The target is the purine-binding chemotaxis protein CheW from a Bdellovibrionales bacterium.

Target sequence: MSDSNKNEGEIRQYLGFSLNGQRYGLPIGSVKEISTVAEVTTVPRVPKFVLGVMNLRGKIIPVIDLRVRFEVEVTPFTRDTCIVIVEGIQGEVGLVVDKVEEVLNFVETQVKAPPAMGSEAFMKYVNGIARFNDELVMLVDVQHVMSFQEFQDVLSPTPEEAA

Starting minibinder: GPGDRTPAQRRLIARIIFEIEAARAEEAGRALMRRLRRARRDYLDRGTISQEEFRRLNQEAFAANEREMREAEEDYRRELREHGLIPPQ

Predicted structure:
Amino acid sequence: MSDSNKNEGEIRQYLGFSLNGQRYGLPIGSVKEISTVAEVTTVPRVPKFVLGVMNLRGKIIPVIDLRVRFEVEVTPFTRDTCIVIVEGIQGEVGLVVDKVEEVLNFVETQVKAPPAMGSEAFMKYVNGIARFNDELVMLVDVQHVMSFQEFQDVLSPTPEEAA
Amino acid sequence: GPGDRTPAQRRLIARIIFEIEAARAEEAGRALMRRLRRARRDYLDRGTISQEEFRRLNQEAFAANEREMREAEEDYRRELREHGLIPPQ
């Protein structure tokens, strides 16, 4: 036991956001920018969690709806709806979120392993939890929000799928 | 000197140095959010800046935050070393 572990150490920043009233965080070093849903071009014949693609400075990137990916309720977009552009292991991907809330600062010891709860999809994409003002903040596994195959399916569809 | 301090004095100094780092992190986060909200307001609500400028302002805000956090961490580690609280580089 050490009081220094609670109050000392490397501070990690997260971009806090909400999905369906629940708090989430993205490692801020992985966030490239925040954009709007108006910039997304829908694409036919893609999985339901894919909203479409967007052109980011000449590069086409996929945009996914985290509500669908996490199997939570999907409601109409609002003025607060954003796309958070992140760098994952497979490349840049846009994440639709209900609202960007704030920057959260945690030391390493404040981040715990996620409990085995919620849907299988939720458990797959959350790799940590922390507390902020007595609420749990679920920390998203940015590296693995989209698999290599899913990335390829969106960016390089077969001619039949593109038609 | 740093070698003459009691364990309690060392813990107090370390806590003060950490609290300075934490305050810088909190201010950096607040500054980032202010810049992002302003850019969003100017683009979506007021229509006074272009999409290109909106994207540029967002990128600059994240880059500035990254620089501030890196500097804060470097200063934090340097202060700990200068007070003999962690080993030399």

All structures and binding effects here were computed rather than measured.

The first candidate combined E21->D and F54->L and was predicted to diminish binding sharply. Binder E21, in helix 1, had rested against target I11, while F54, in helix 2, had only grazed target I34, S35 and T36. Both replacements were smaller, and Asp may have reached I11 poorly, but no reliable pose emerged to test that idea. The starting design remained the current lead.

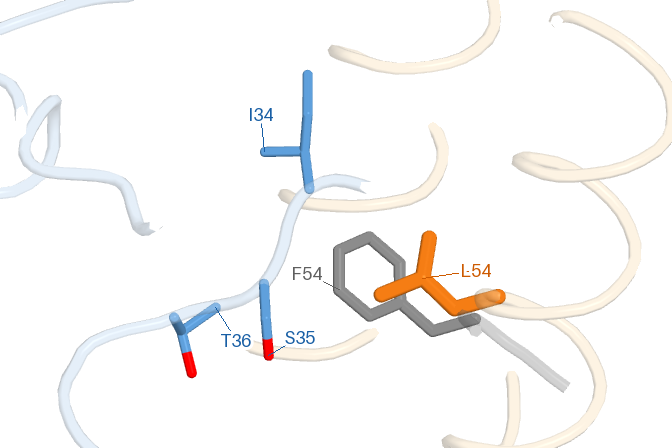
F54->L overlaid on the earlier pose near target I34, S35 and T36, with the old side chain gray, the new one orange and target residues blue. These views use one predicted model apiece and draw its polar contacts as dashes; the text goes by what most predictions agree on, which may be fewer bonds.

Next came F18->H and L44->F, both in helix 1, which were predicted to boost binding. Binder F18 had lain against target N7, E8, I11 and V107, whereas H18 kept only N7. F44 met target T36 just as the leucine had. The gains appeared elsewhere: binder A25 made a backbone hydrogen bond to target N105, and binder L32 and L36 reached target V103 and I34. The helix may have settled more snugly, though neither mutation could be credited alone. This became the current lead.

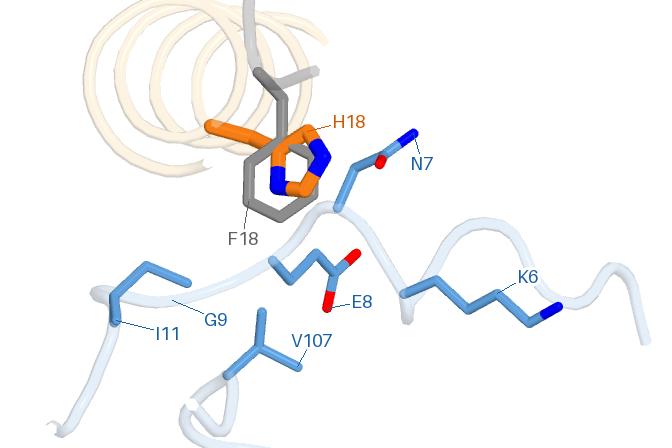
F18->H beside target K6, N7, E8, G9, I11 and V107.

With E26->L and M33->F added to that lead, predicted binding diminished steeply. Binder E26 had hydrogen-bonded to target N105, which leucine could not do. At binder position 33, methionine had contacted target E102 and V103, while phenylalanine lay against E101 and E102. A rigid ring may have suited this strand less well than a flexible chain. Binder Q51 also lost its contacts with target T36 and E39. Both mutations were dropped.

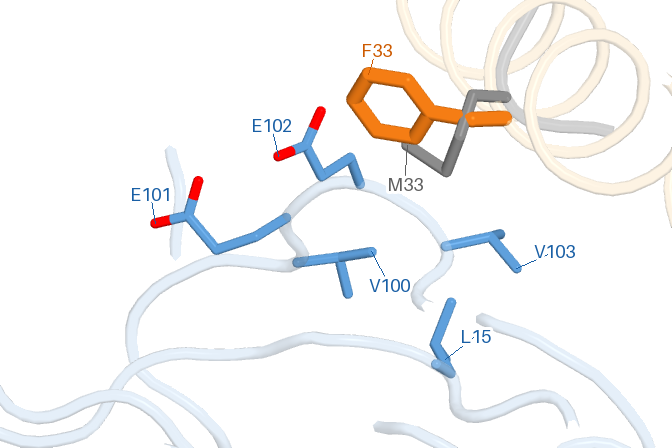
M33->F with target L15, V100, E101, E102 and V103.

E26->F together with L32->H was predicted to diminish binding severely. The first removed the group that bonded to target N105, and the second put a polar ring where binder L32 had nestled against the hydrophobic target residues I28 and V103. Either could have hurt, and the complex was too uncertain to show new contacts. The current lead stood.

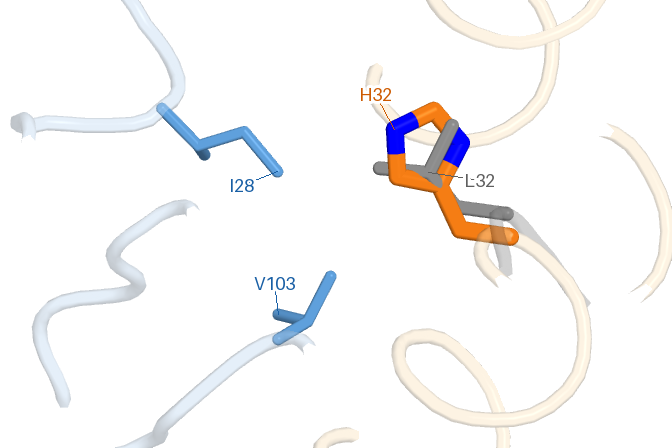
L32->H next to target I28 and V103.

The pair R5->Y and E68->L left predicted binding essentially unchanged. Binder position 5, in a loop, and position 68, in helix 2, had no consistent contact with the target before or after, which probably explained the indifference. Neither was kept.

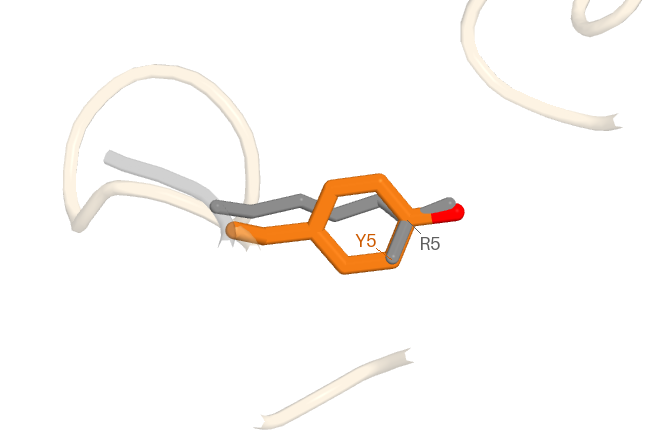
R5->Y, with no target residue close enough to draw.

A candidate carrying R11->A and M69->E was predicted to diminish binding greatly and was discarded. Binder R11 had only brushed target S2 and E8, and alanine made no steady contact. Binder E69 still lay against target Q13, as methionine had, but binder F44 lost target T36. Both mutations made the binder more negative against a target rich in acidic residues, a possible cost, although the contacts alone did not explain so large a drop.

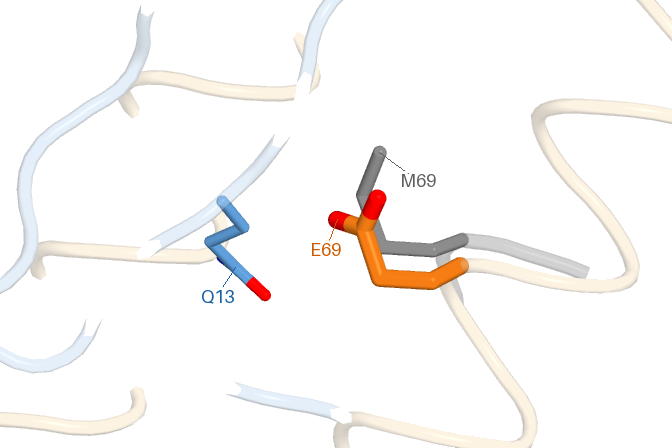
M69->E beside target Q13.

Q51->D and R55->F, both in helix 2, were also predicted to diminish binding heavily. Binder Q51 had hydrogen-bonded to target T36 and leaned on E39. Binder R55 had formed salt bridges with target E33 and E39 while lying against S35 and L56. The pair thus took a positive charge away from an acidic patch and added a negative one, a plausible reason why no dependable pose was found. The current lead was retained.

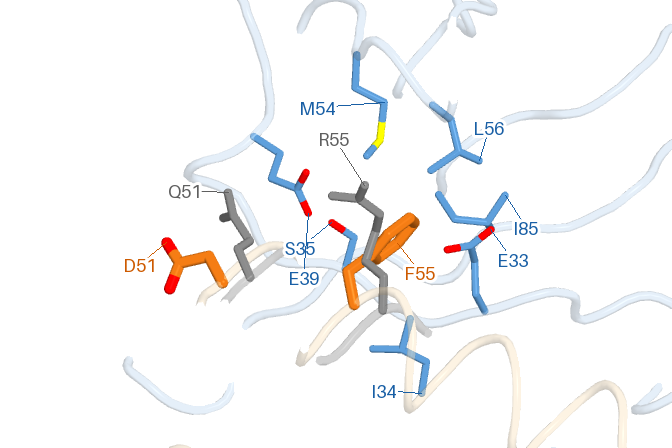
R55->F and Q51->D overlaid on the earlier pose, with target E33, I34, S35, E39, M54, L56 and I85.

The combination of E21->Y and N58->T was predicted to boost binding. Binder Y21 preserved glutamate's contact with target I11 and the hydrogen bond to its backbone, and also lay against target E10. Replacing an acid with a broad, neutral ring probably suited that acidic neighbor. Binder T58, like asparagine, touched target I34 and hydrogen-bonded to its backbone. In addition, binder H18 engaged target I11 and the G9 backbone, and binder F54 settled onto target I34. The two mutations were carried forward together as the current lead.

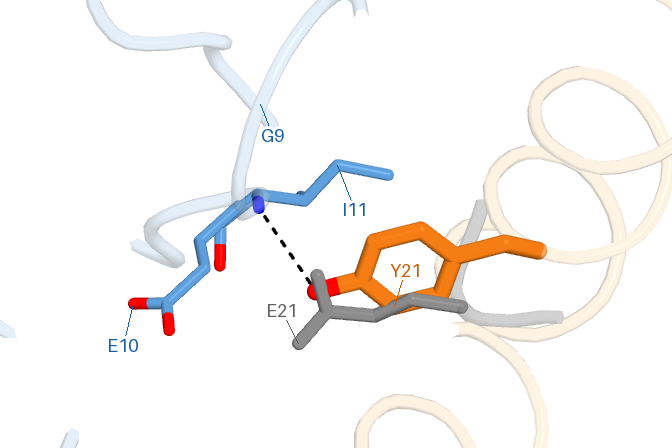
E21->Y alongside target G9, E10 and I11.

Adding P7->Y and E73->Q made no clear difference to predicted binding. Binder position 7 stayed clear of the target. Binder E73 had sat close to the like charge of target E10, and glutamine turned that encounter into a hydrogen bond. This looked favorable, but binder L32 lost target I28, perhaps offsetting it. The pair was not adopted.

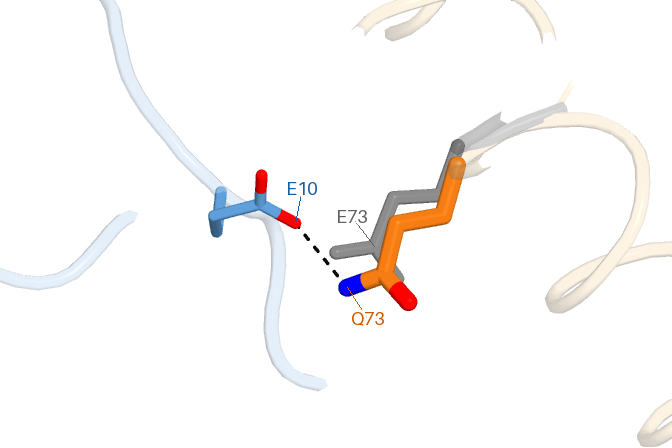
E73->Q next to target E10.

Predicted binding also held steady with E26->Q and Q59->E. Binder Q26 only skimmed target N105, so the hydrogen bond there seemed dispensable, at least with a polar replacement. Binder Q59 had been at the fringe of target K32, E33 and R57, and glutamate brought a like charge near E33 without evident cost. The current lead stayed.

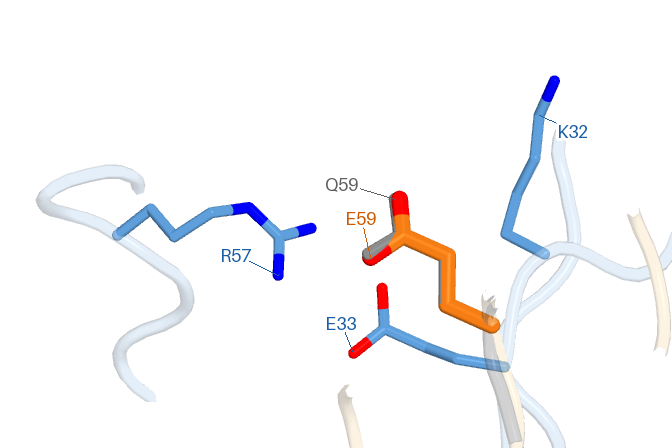
Q59->E near target K32, E33 and R57.

F54->E with Q59->R neither boosted nor diminished predicted binding appreciably. Binder F54 had covered target I34, S35 and T36, whereas glutamate scarcely reached T36. Binder R59 gained a salt bridge with target E33 but also approached the positive target R57. Farther off, binder F44 met target R79 and binder R40 lost its salt bridge to target D80. Gains and losses may have cancelled, and neither mutation was kept.

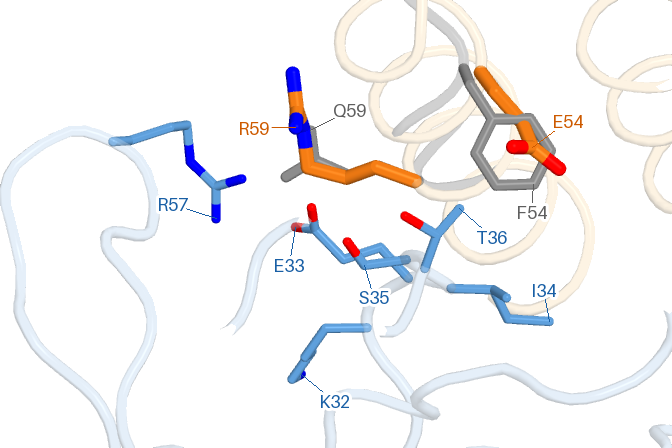
Q59->R and F54->E with target K32, E33, I34, S35, T36 and R57.

For R34->S plus Q51->D, the prediction was about the same binding as the current lead, which stayed in place. Binder position 34 had no lasting target contact in either form. Binder D51 still rested on target E39 despite their shared charge. Its tolerance here suggested that R55->F had been the main problem in the earlier pairing, although the lead had changed in between.

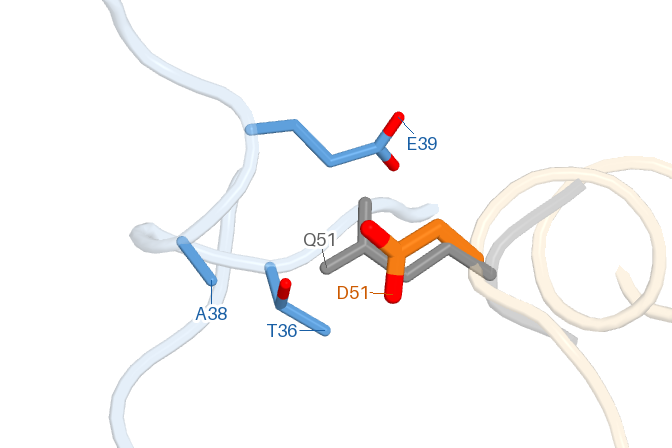
Q51->D beside target T36, A38 and E39.

Combining Q51->L and F62->W was predicted to diminish binding drastically. Binder L51 nearly lost contact with target E39. Binder F62 had sat against target L15, I28, V31, E33 and I34, and tryptophan kept all but E33. However, binder L32 and L36 lost target I28 and I34, and the salt bridge from binder R40 to target D80 disappeared. The larger ring may have pushed helix 1 off the hydrophobic patch, though it was not tested alone. Both mutations were discarded.

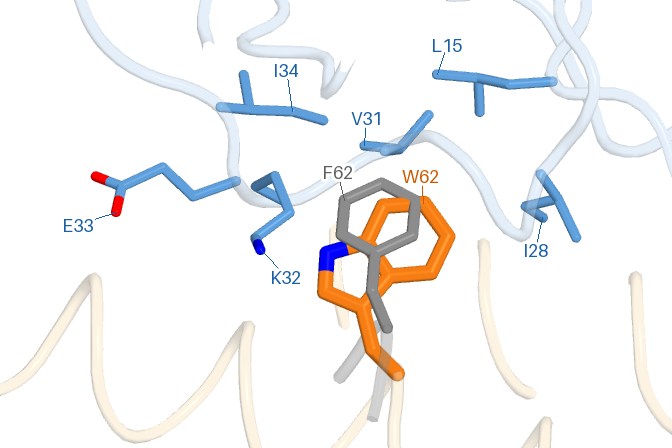
F62->W among target L15, I28, V31, K32, E33 and I34.

Q51->A and R55->K had little predicted effect on binding and were not retained. Binder A51 hardly touched target E39, so that contact seemed optional. Binder K55 gave up arginine's contacts with target E33 and L56 but kept S35 and the salt bridge to E39. Compared with the phenylalanine variant, this suggested that positive charge mattered more than arginine's particular shape.

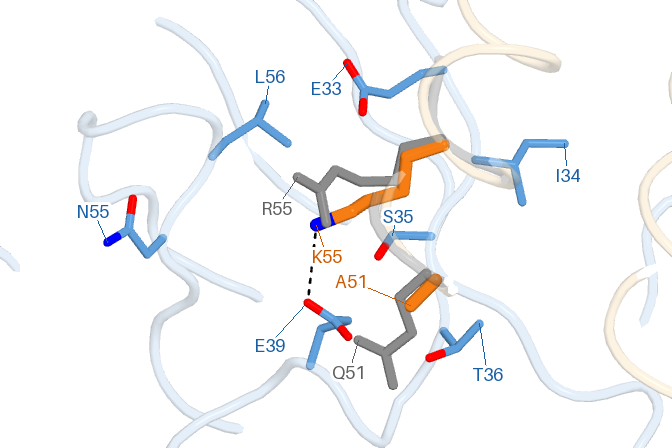
R55->K and Q51->A with target E33, I34, S35, T36, E39, N55 and L56.

With A25->L and Q59->R, binding was predicted to stay level. Binder L25 still contacted target I11, while its backbone hydrogen bond switched from target N105 to Q13. Binder R59 again paired with target E33 close to R57, where attraction and repulsion may have balanced. Binder L32 lost target I28, and a few new contacts elsewhere brought no net benefit. The current lead was unchanged.

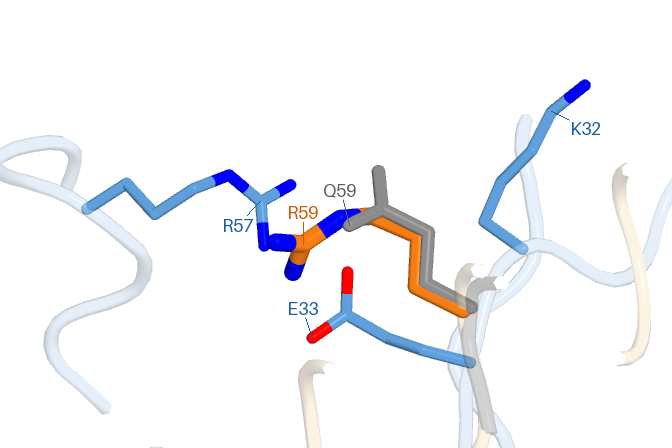
Q59->R near target K32, E33 and R57.

R11->L paired with E26->D gave no real change in predicted binding. Binder L11 picked up a contact with target N5, where arginine had no steady partner in this lead. Binder D26 kept the hydrogen bond to target N105 despite being shorter, so either acid appeared to fit. These mutations were left out too.

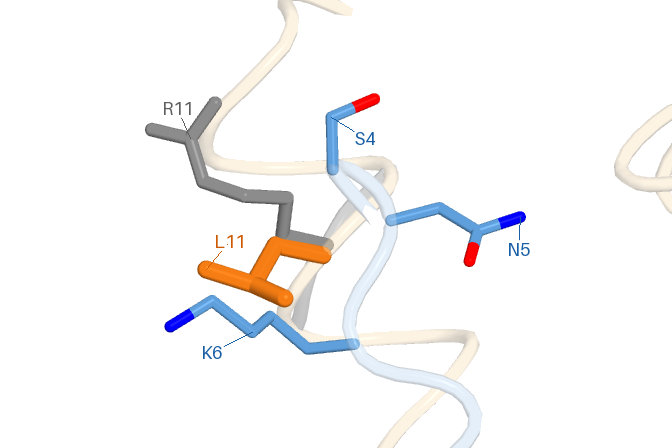
R11->L beside target S4, N5 and K6.

The best design overall carried F18->H, E21->Y, L44->F and N58->T. It had a confidently modelled interface and was predicted to bind far better than the starting minibinder.

Final sequence: GPGDRTPAQRRLIARIIHEIYAARAEEAGRALMRRLRRARRDYFDRGTISQEEFRRLTQEAFAANEREMREAEEDYRRELREHGLIPPQ

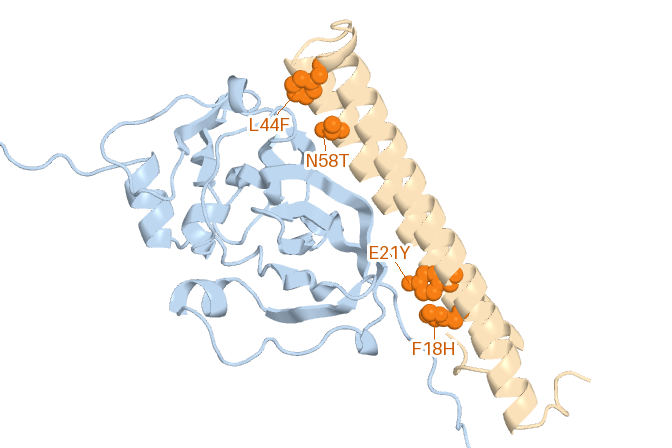
The whole final complex, with the target pale blue, the binder pale orange and side chains that differ from the start shown as orange spheres.

For this target, the predictions favored a hydrophobic center: binder F62, L32, M33 and L36 over the patch formed by target L15, I28, V31, I34 and V103. At one end, binder H18 and Y21 gripped the target loop from E8 to I11, combining ring contacts with hydrogen bonds to its backbone, and small, polar binder T58 bonded to the backbone of target I34. Around the center, the predictions favored Arg or Lys at binder position 55, facing target E39, and a polar residue (Glu, Asp or Gln) at 26, facing target N105. The best design also retained salt bridges from binder R40, D45 and R77 to target D80, R79 and E10, none of them tested by mutation. Binder positions 51 and 59 accepted several side chains without predicted gain.

The predictions argued against larger rings at binder positions 33 and 62, a polar ring at 32, hydrophobic residues at 26 and 55, and Glu at 69 or Asp at 21. Each of these was tried only alongside another mutation, so they are cautions rather than isolated effects.